The target is a BrnT family toxin from Cyanophyceae.

Target sequence: MARSRFYLDRLKSTSNVHFPIEMKYQWDNNKATGNLRKHGIDFADAVSIFKDDLAITIFDERFEEERYVTIGIDALGRVLVVVYTVRGDEIRLISARKATRKEQQQYQEG

Starting nanobody, numbered sequentially along the chain: DVQLQASGGGSVQAGGSLRLSCVASQNIFSRYTPGWYRQVPGSQRERVALIDVRGTNYAGSVEGRFTISRDNAKNSIYLQMNNLKPEDSAVYYCRALGPGEYWGQGTQVTVSS

Folding the sequences together gives this model.
């Protein structure tokens, strides 16, 4: 596995902030590099959409494995579409890109 | 701090029906992907049914027999289980996936032949 982030314990400052249900974030480093080149989105930044209480999560029926798509706003104010898998407490990012206008409307409508 | 509470399990003869309910303490089912999973001792939990803003998805073994539904006004999802078989016996869990992942407590379903 290339360099990736396996665990994001939300630390806003210094204290021992502990979230009871913590998901670990990981990715293939080559995919992260390619995603940044293609879409301009760093996976490490994209995980911030998982703090968006208004994010929409959809099961991706196109694949045999359990893939999910989350449409949410990141810390920079961009509406992103992030594709990932979930196994136990691990989220593995597959791709991240800016939402199209239609996807932005879907996010706004709920 | 979101809590999910599943209920409606019980014992039934093969061919019977049960309806499971899952209530969330907050309004998350309209944006999350909630669903039902089941587990028998010694096995991994398996997906039974999911519902999201686009529609529903079922495991092949339950398709045509089980129906997932959602009532956003009651912060609830349901699983109507018809034509139950002994192999449907398991602990059933509701789950909601979104920015976070939340699991309810299990409810036992036992189907006697």

All structures and outcomes here are computed predictions about the binding interface, not measurements.

## Round 1: Arg31

The first swap is arginine 31 to leucine, in the binder's CDR1. Arg31 lies against target Leu54 and Ile56, hydrogen-bonds to the target backbone at Leu54 and Tyr107, and pairs its own backbone with that of target Thr57.

In terms of predicted binding, the swap is a large step backward from the starting design, which remains the baseline. The variant cannot be placed reliably on the target. Leucine's side chain cannot donate hydrogen bonds, so an important polar anchor is probably lost.

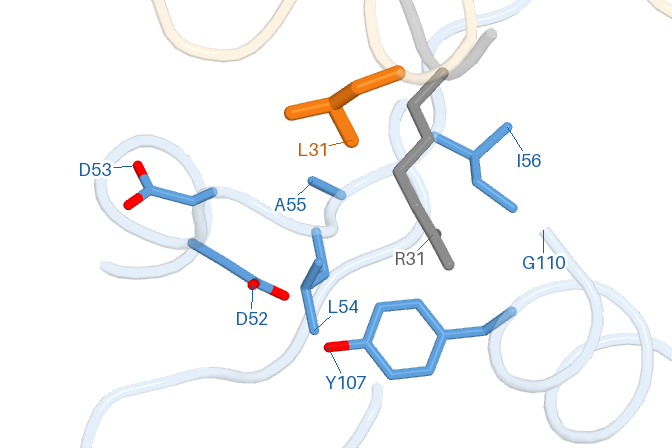
Arginine 31 (gray) to leucine (orange), overlaid on the earlier pose, with target residues including Leu54, Ile56 and Tyr107 in blue. Each close-up shows one of several predicted models, with close polar atoms joined by dashes; the description keeps to bonds found in a majority of the models.

## Round 2: Leu50

The swap is leucine 50 to threonine, in CDR2, where Leu50 rests against target Phe59.

Introduced into this binder, it is a major setback for predicted binding. No dependable binding arrangement emerges. Threonine is shorter and more polar, and likely covers the aromatic ring poorly.

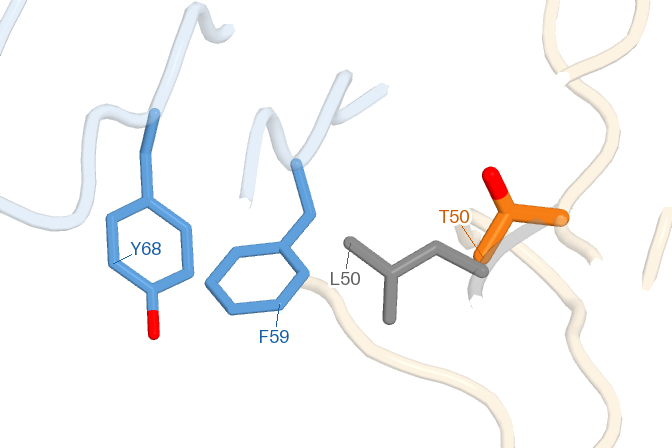
Leucine 50 to threonine, with target Phe59 and Tyr68.

## Round 3: Arg31, Leu50 and Leu97

This round combines arginine 31 to tryptophan, leucine 50 to isoleucine and leucine 97 to glutamate. Arg31 holds the target backbone, Leu50 meets target Phe59, and Leu97 in CDR3 contacts target Thr57, Tyr68 and Val86.

Scoring the combination suggests much poorer binding, and it is dropped. The modelled complex is uncertain. Losing arginine's hydrogen bonds or putting a charge into a largely nonpolar contact could be responsible, but the effects cannot be separated.

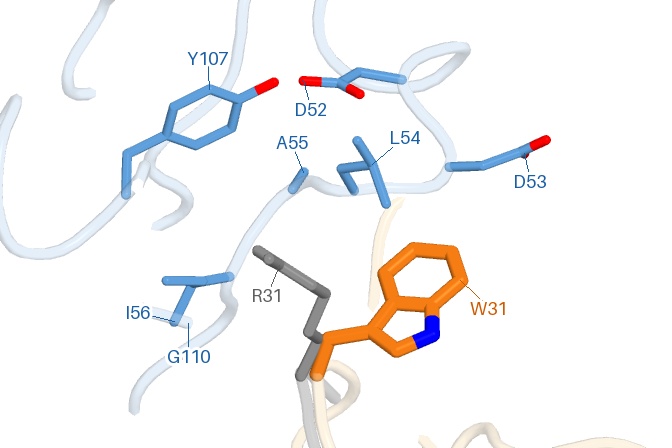
Arginine 31 to tryptophan, overlaid on the earlier pose, near target Leu54, Ile56 and Tyr107.

## Round 4: Tyr32, Arg54 and Tyr102

The swaps are tyrosine 32 to aspartate in CDR1, arginine 54 to threonine in CDR2 and tyrosine 102 to aspartate in CDR3. Tyr32 grazes target Thr57, Arg54 leans on target Ile58, and Tyr102 has no lasting target contact.

For computed binding, the set falls far below the baseline and is discarded. The binder finds no convincing placement. Each swap makes it more negative, which may suit a site containing target Glu61 and Glu66 poorly.

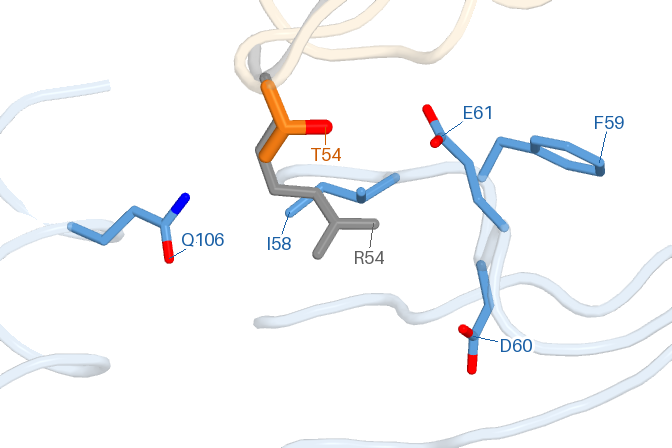
Arginine 54 to threonine, overlaid on the earlier pose, near target Ile58, Phe59 and Glu61.

## Round 5: Thr33

The swap is threonine 33 to valine, in CDR1. Thr33 sits against target Thr57 and hydrogen-bonds to the target backbone at Thr57 and Ile58.

In this binder, valine is an improvement for predicted binding, and it enters the baseline. Val33 nestles against target Thr57, Ile58 and Tyr68. It keeps threonine's branched shape with a methyl in place of the hydroxyl, so nonpolar packing seems worth more here than the side-chain hydrogen bonds.

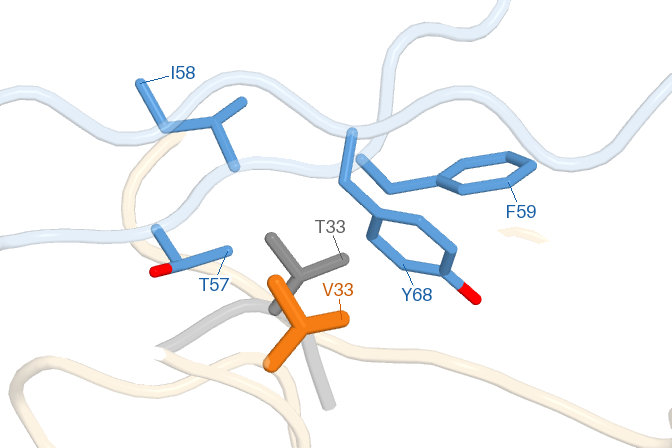
Threonine 33 to valine, with target Thr57, Ile58, Phe59 and Tyr68.

## Round 6: Gly100

Next comes glycine 100 to arginine, at a CDR3 position with no consistent target contact.

Scoring the swap suggests better binding, and it is carried forward. Arg100 only brushes target Pro20, and the binder shifts on the target. So light a contact hardly explains the gain; replacing a flexible glycine may instead change how the loop sits.

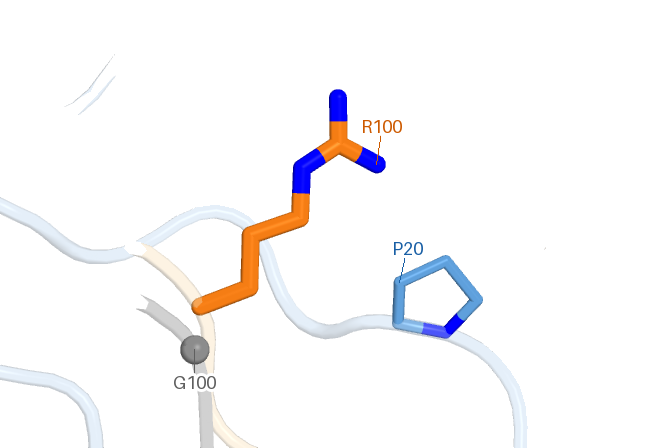
Glycine 100 to arginine, with target Pro20.

## Round 7: Tyr32, Leu50 and Gly98

This round joins tyrosine 32 to phenylalanine, leucine 50 to isoleucine and glycine 98 to glutamate. Tyr32 skims target Thr57, Leu50 contacts target Phe59, and Gly98 in CDR3 lightly touches target Thr57 and Tyr84.

In terms of predicted binding, the set is a step backward, so the baseline stands. Phe32 and Ile50 keep the old contacts, while Glu98 finds no stable partner. The binder shifts: Arg100 reaches target Met23 and Asp89, and Glu101 pairs backbones with target Gly88. Meanwhile Arg31 loses its packing against target Leu54 and its backbone bond to target Thr57. Those losses may outweigh the gains, though no single swap can be blamed.

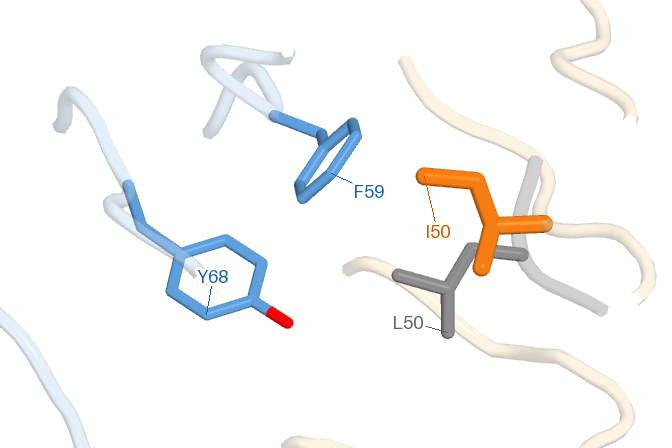
Leucine 50 to isoleucine, with target Phe59 and Tyr68.

## Round 8: Tyr102

The swap is tyrosine 102 to serine, at a CDR3 position that makes no steady contact with the target.

Introduced here, serine is a setback for modelled binding and is not kept. Ser102 also lacks a partner, so contacts do not explain the result. The tyrosine ring may help support the binder's own loop.

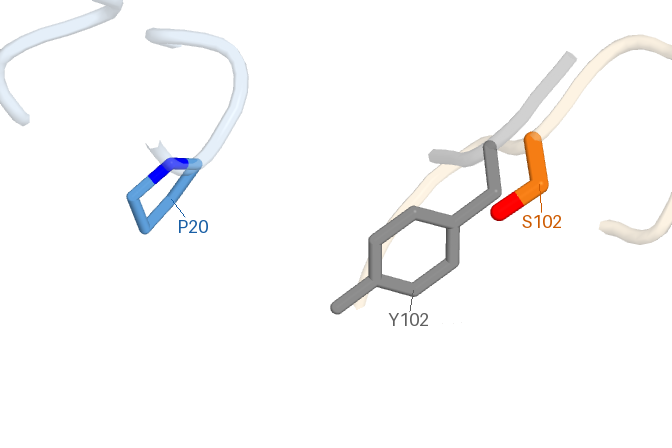
Tyrosine 102 to serine, with target Pro20.

## Round 9: Leu50

The swap is leucine 50 to aspartate, replacing a side chain that lies against target Phe59.

Scoring suggests far poorer binding, and Leu50 stays. As with threonine, no reliable complex is predicted. Both results point to a need for a sizeable hydrophobic group here, and burying a charge beside the ring is probably costly.

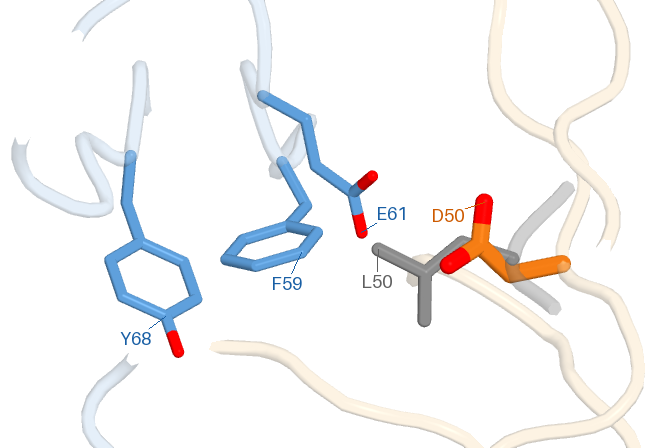
Leucine 50 to aspartate, with target Phe59, Glu61 and Tyr68.

## Round 10: Glu101

The swap is glutamate 101 to asparagine, in CDR3. Glu101 makes only glancing contact with target Val86 and Gly88.

For predicted binding, this is neither a gain nor a loss, and the baseline keeps glutamate. Asn101 meets target Met23 and hydrogen-bonds to the backbone of target Gly88. Added contacts need not help, perhaps because the new hydrogen bond merely replaces one to water.

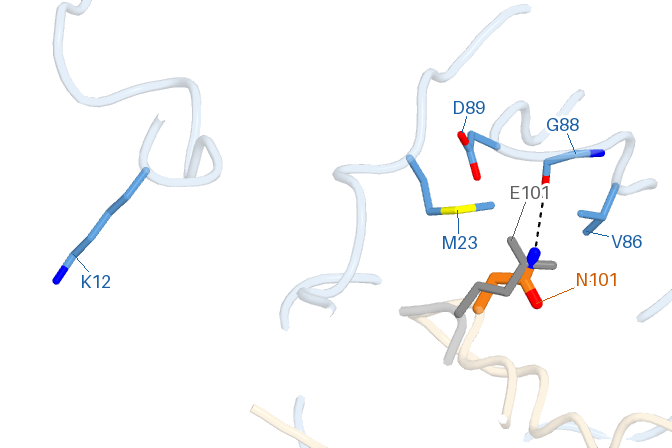
Glutamate 101 to asparagine, with target Met23, Val86 and Gly88.

## Round 11: Pro99

The swap is proline 99 to threonine, in CDR3, where Pro99 rests on target Phe50.

Placed in this binder, threonine improves expected binding and joins the baseline. Thr99 still contacts target Phe50, while binder Val53 loses touch with target Ile56. The contacts offer no clear explanation, but removing proline's backbone constraint may let the loop settle more comfortably.

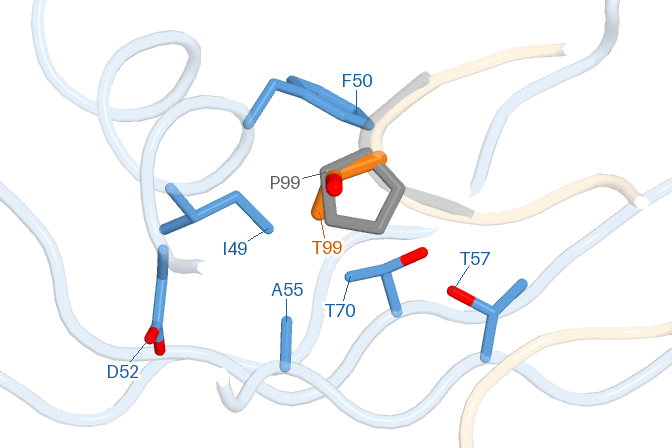
Proline 99 to threonine, with target Ile49, Phe50 and Thr57.

## Round 12: Pro34, Leu97 and Glu101

The swaps are proline 34 to serine, leucine 97 to isoleucine and glutamate 101 to aspartate. Pro34 in CDR1 has no regular target partner, Leu97 now contacts target Tyr68 and Val86, and Glu101 grazes target Val86 and Gly88.

Scoring the set suggests better binding, and all three swaps are kept. Their own contacts are unchanged. Elsewhere, binder Val33 gains target Phe59, Val53 regains target Ile56, and the Gly98 backbone hydrogen-bonds to target Tyr84. The benefit probably comes from a subtly better overall fit, which cannot be credited to any one swap.

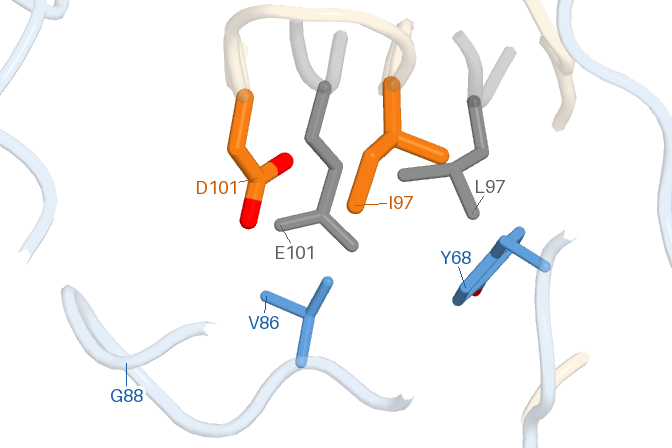
Leucine 97 to isoleucine and glutamate 101 to aspartate, with target Tyr68, Val86 and Gly88.

## Round 13: Gly98

The swap is glycine 98 to glutamine, at the CDR3 residue whose backbone now bonds to target Tyr84.

In terms of computed binding, it is a large step backward, and glycine stays. Gln98 lies against target Thr57 and hydrogen-bonds to it and to the backbone of target Ala55, while binder Asn57 gains a bond to target Glu61. The link to target Tyr84 disappears, however. Together with round 7, this suggests that the loop fits best without a side chain here.

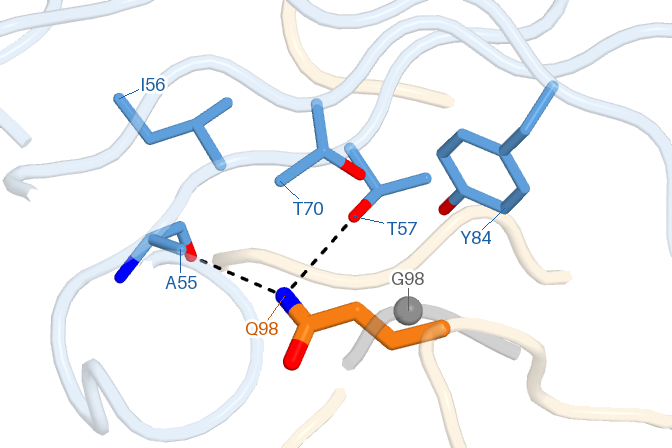
Glycine 98 to glutamine, with target Ala55, Thr57 and Tyr84.

## Round 14: Val33

The swap is valine 33 to leucine. In CDR1, Val33 touches target Thr57, Ile58, Phe59 and Tyr68.

Introduced into this binder, leucine is a setback for predicted binding and is dropped. Leu33 pairs backbones with target Thr57 and keeps the old contacts except target Ile58, which binder Val53 picks up. Binder Gly98 loses its bond to target Tyr84, so the longer side chain may nudge CDR3 out of position.

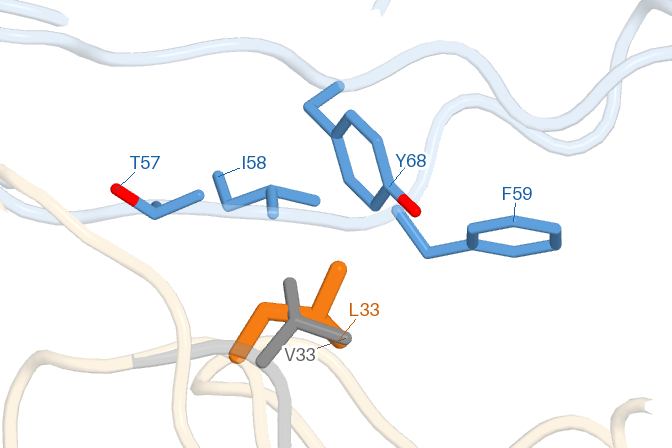
Valine 33 to leucine, with target Thr57, Ile58, Phe59 and Tyr68.

## Round 15: Asn57

The swap is asparagine 57 to serine, in CDR2, where the binder's Asn57 flanks target Phe59.

Scoring suggests essentially unchanged binding, and the baseline keeps asparagine. Ser57 instead contacts target Glu61 and hydrogen-bonds to it, apparently a trade of similar value.

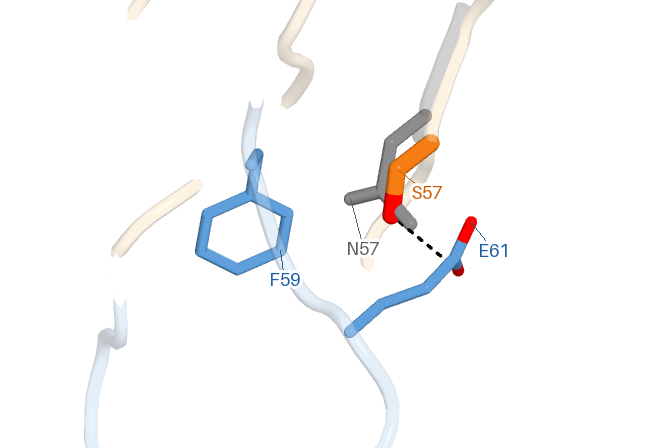
Asparagine 57 to serine, with target Phe59 and Glu61.

## Round 16: Val33

The swap is valine 33 to phenylalanine, again where the binder meets target Thr57, Ile58, Phe59 and Tyr68.

For modelled binding, this is a step backward from the baseline, and valine stays. Like leucine, Phe33 pairs backbones with target Thr57 but gives up target Ile58. CDR3 gains contacts with target Met23, Thr57 and Val86. However, binder Tyr37 loses its packing against target Glu66, Asn57 leaves target Phe59, and Gly98 no longer bonds to target Tyr84. Excess bulk is again the likely cause.

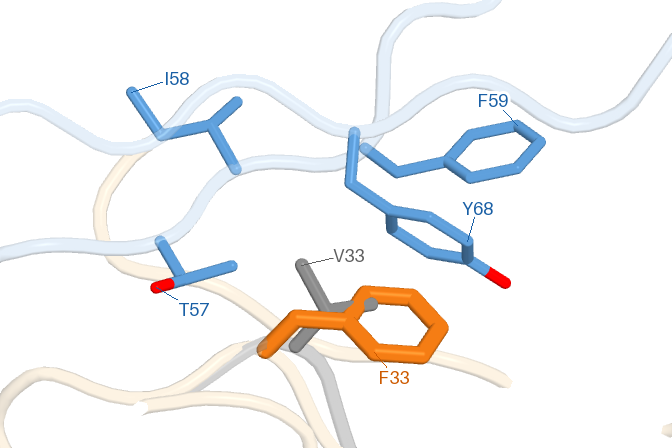
Valine 33 to phenylalanine, with target Thr57, Ile58, Phe59 and Tyr68.

## What the predictions favor

The best design is the baseline from round 12, carrying Val33, Ser34, Ile97, Thr99, Arg100 and Asp101. Its interface is modelled with confidence, and it is predicted to bind far better than the starting nanobody.

Final sequence: DVQLQASGGGSVQAGGSLRLSCVASQNIFSRYVSGWYRQVPGSQRERVALIDVRGTNYAGSVEGRFTISRDNAKNSIYLQMNNLKPEDSAVYYCRAIGTRDYWGQGTQVTVSS

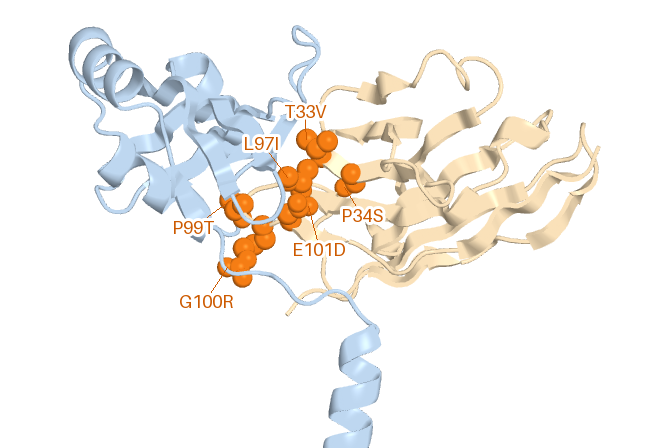
The final complex, with the target pale blue, the binder pale orange and side chains that differ from the start as orange spheres.

The predictions favor a binder that follows the target strand from Ile56 to Phe59, combining backbone hydrogen bonds with close nonpolar packing. Binder Arg31 and Asp52 supply the hydrogen bonds, while Val53 and Arg54 cover target Ile56 and Ile58. Binder position 33 does best with a compact hydrophobic side chain, and position 50 with leucine against target Phe59.

Beside that strand, the binder's Tyr37, Arg47 and Arg95 offer polar and positive partners to target Glu66, though no swap tests them. In CDR3, the favored arrangement has an aliphatic residue at 97 against target Tyr68 and Val86, glycine at 98 bonding to target Tyr84, and threonine at 99 on target Phe50. Binder Arg100 and Tyr102 are preferred despite little direct contact, while positions 57 and 101 tolerate the small polar alternatives tried.

The predictions argue against a hydrophobic replacement for binder Arg31, short polar or charged residues at 50, extra bulk at 33 and a long side chain at 98. New contacts are not enough in themselves, especially when they come at the cost of established ones.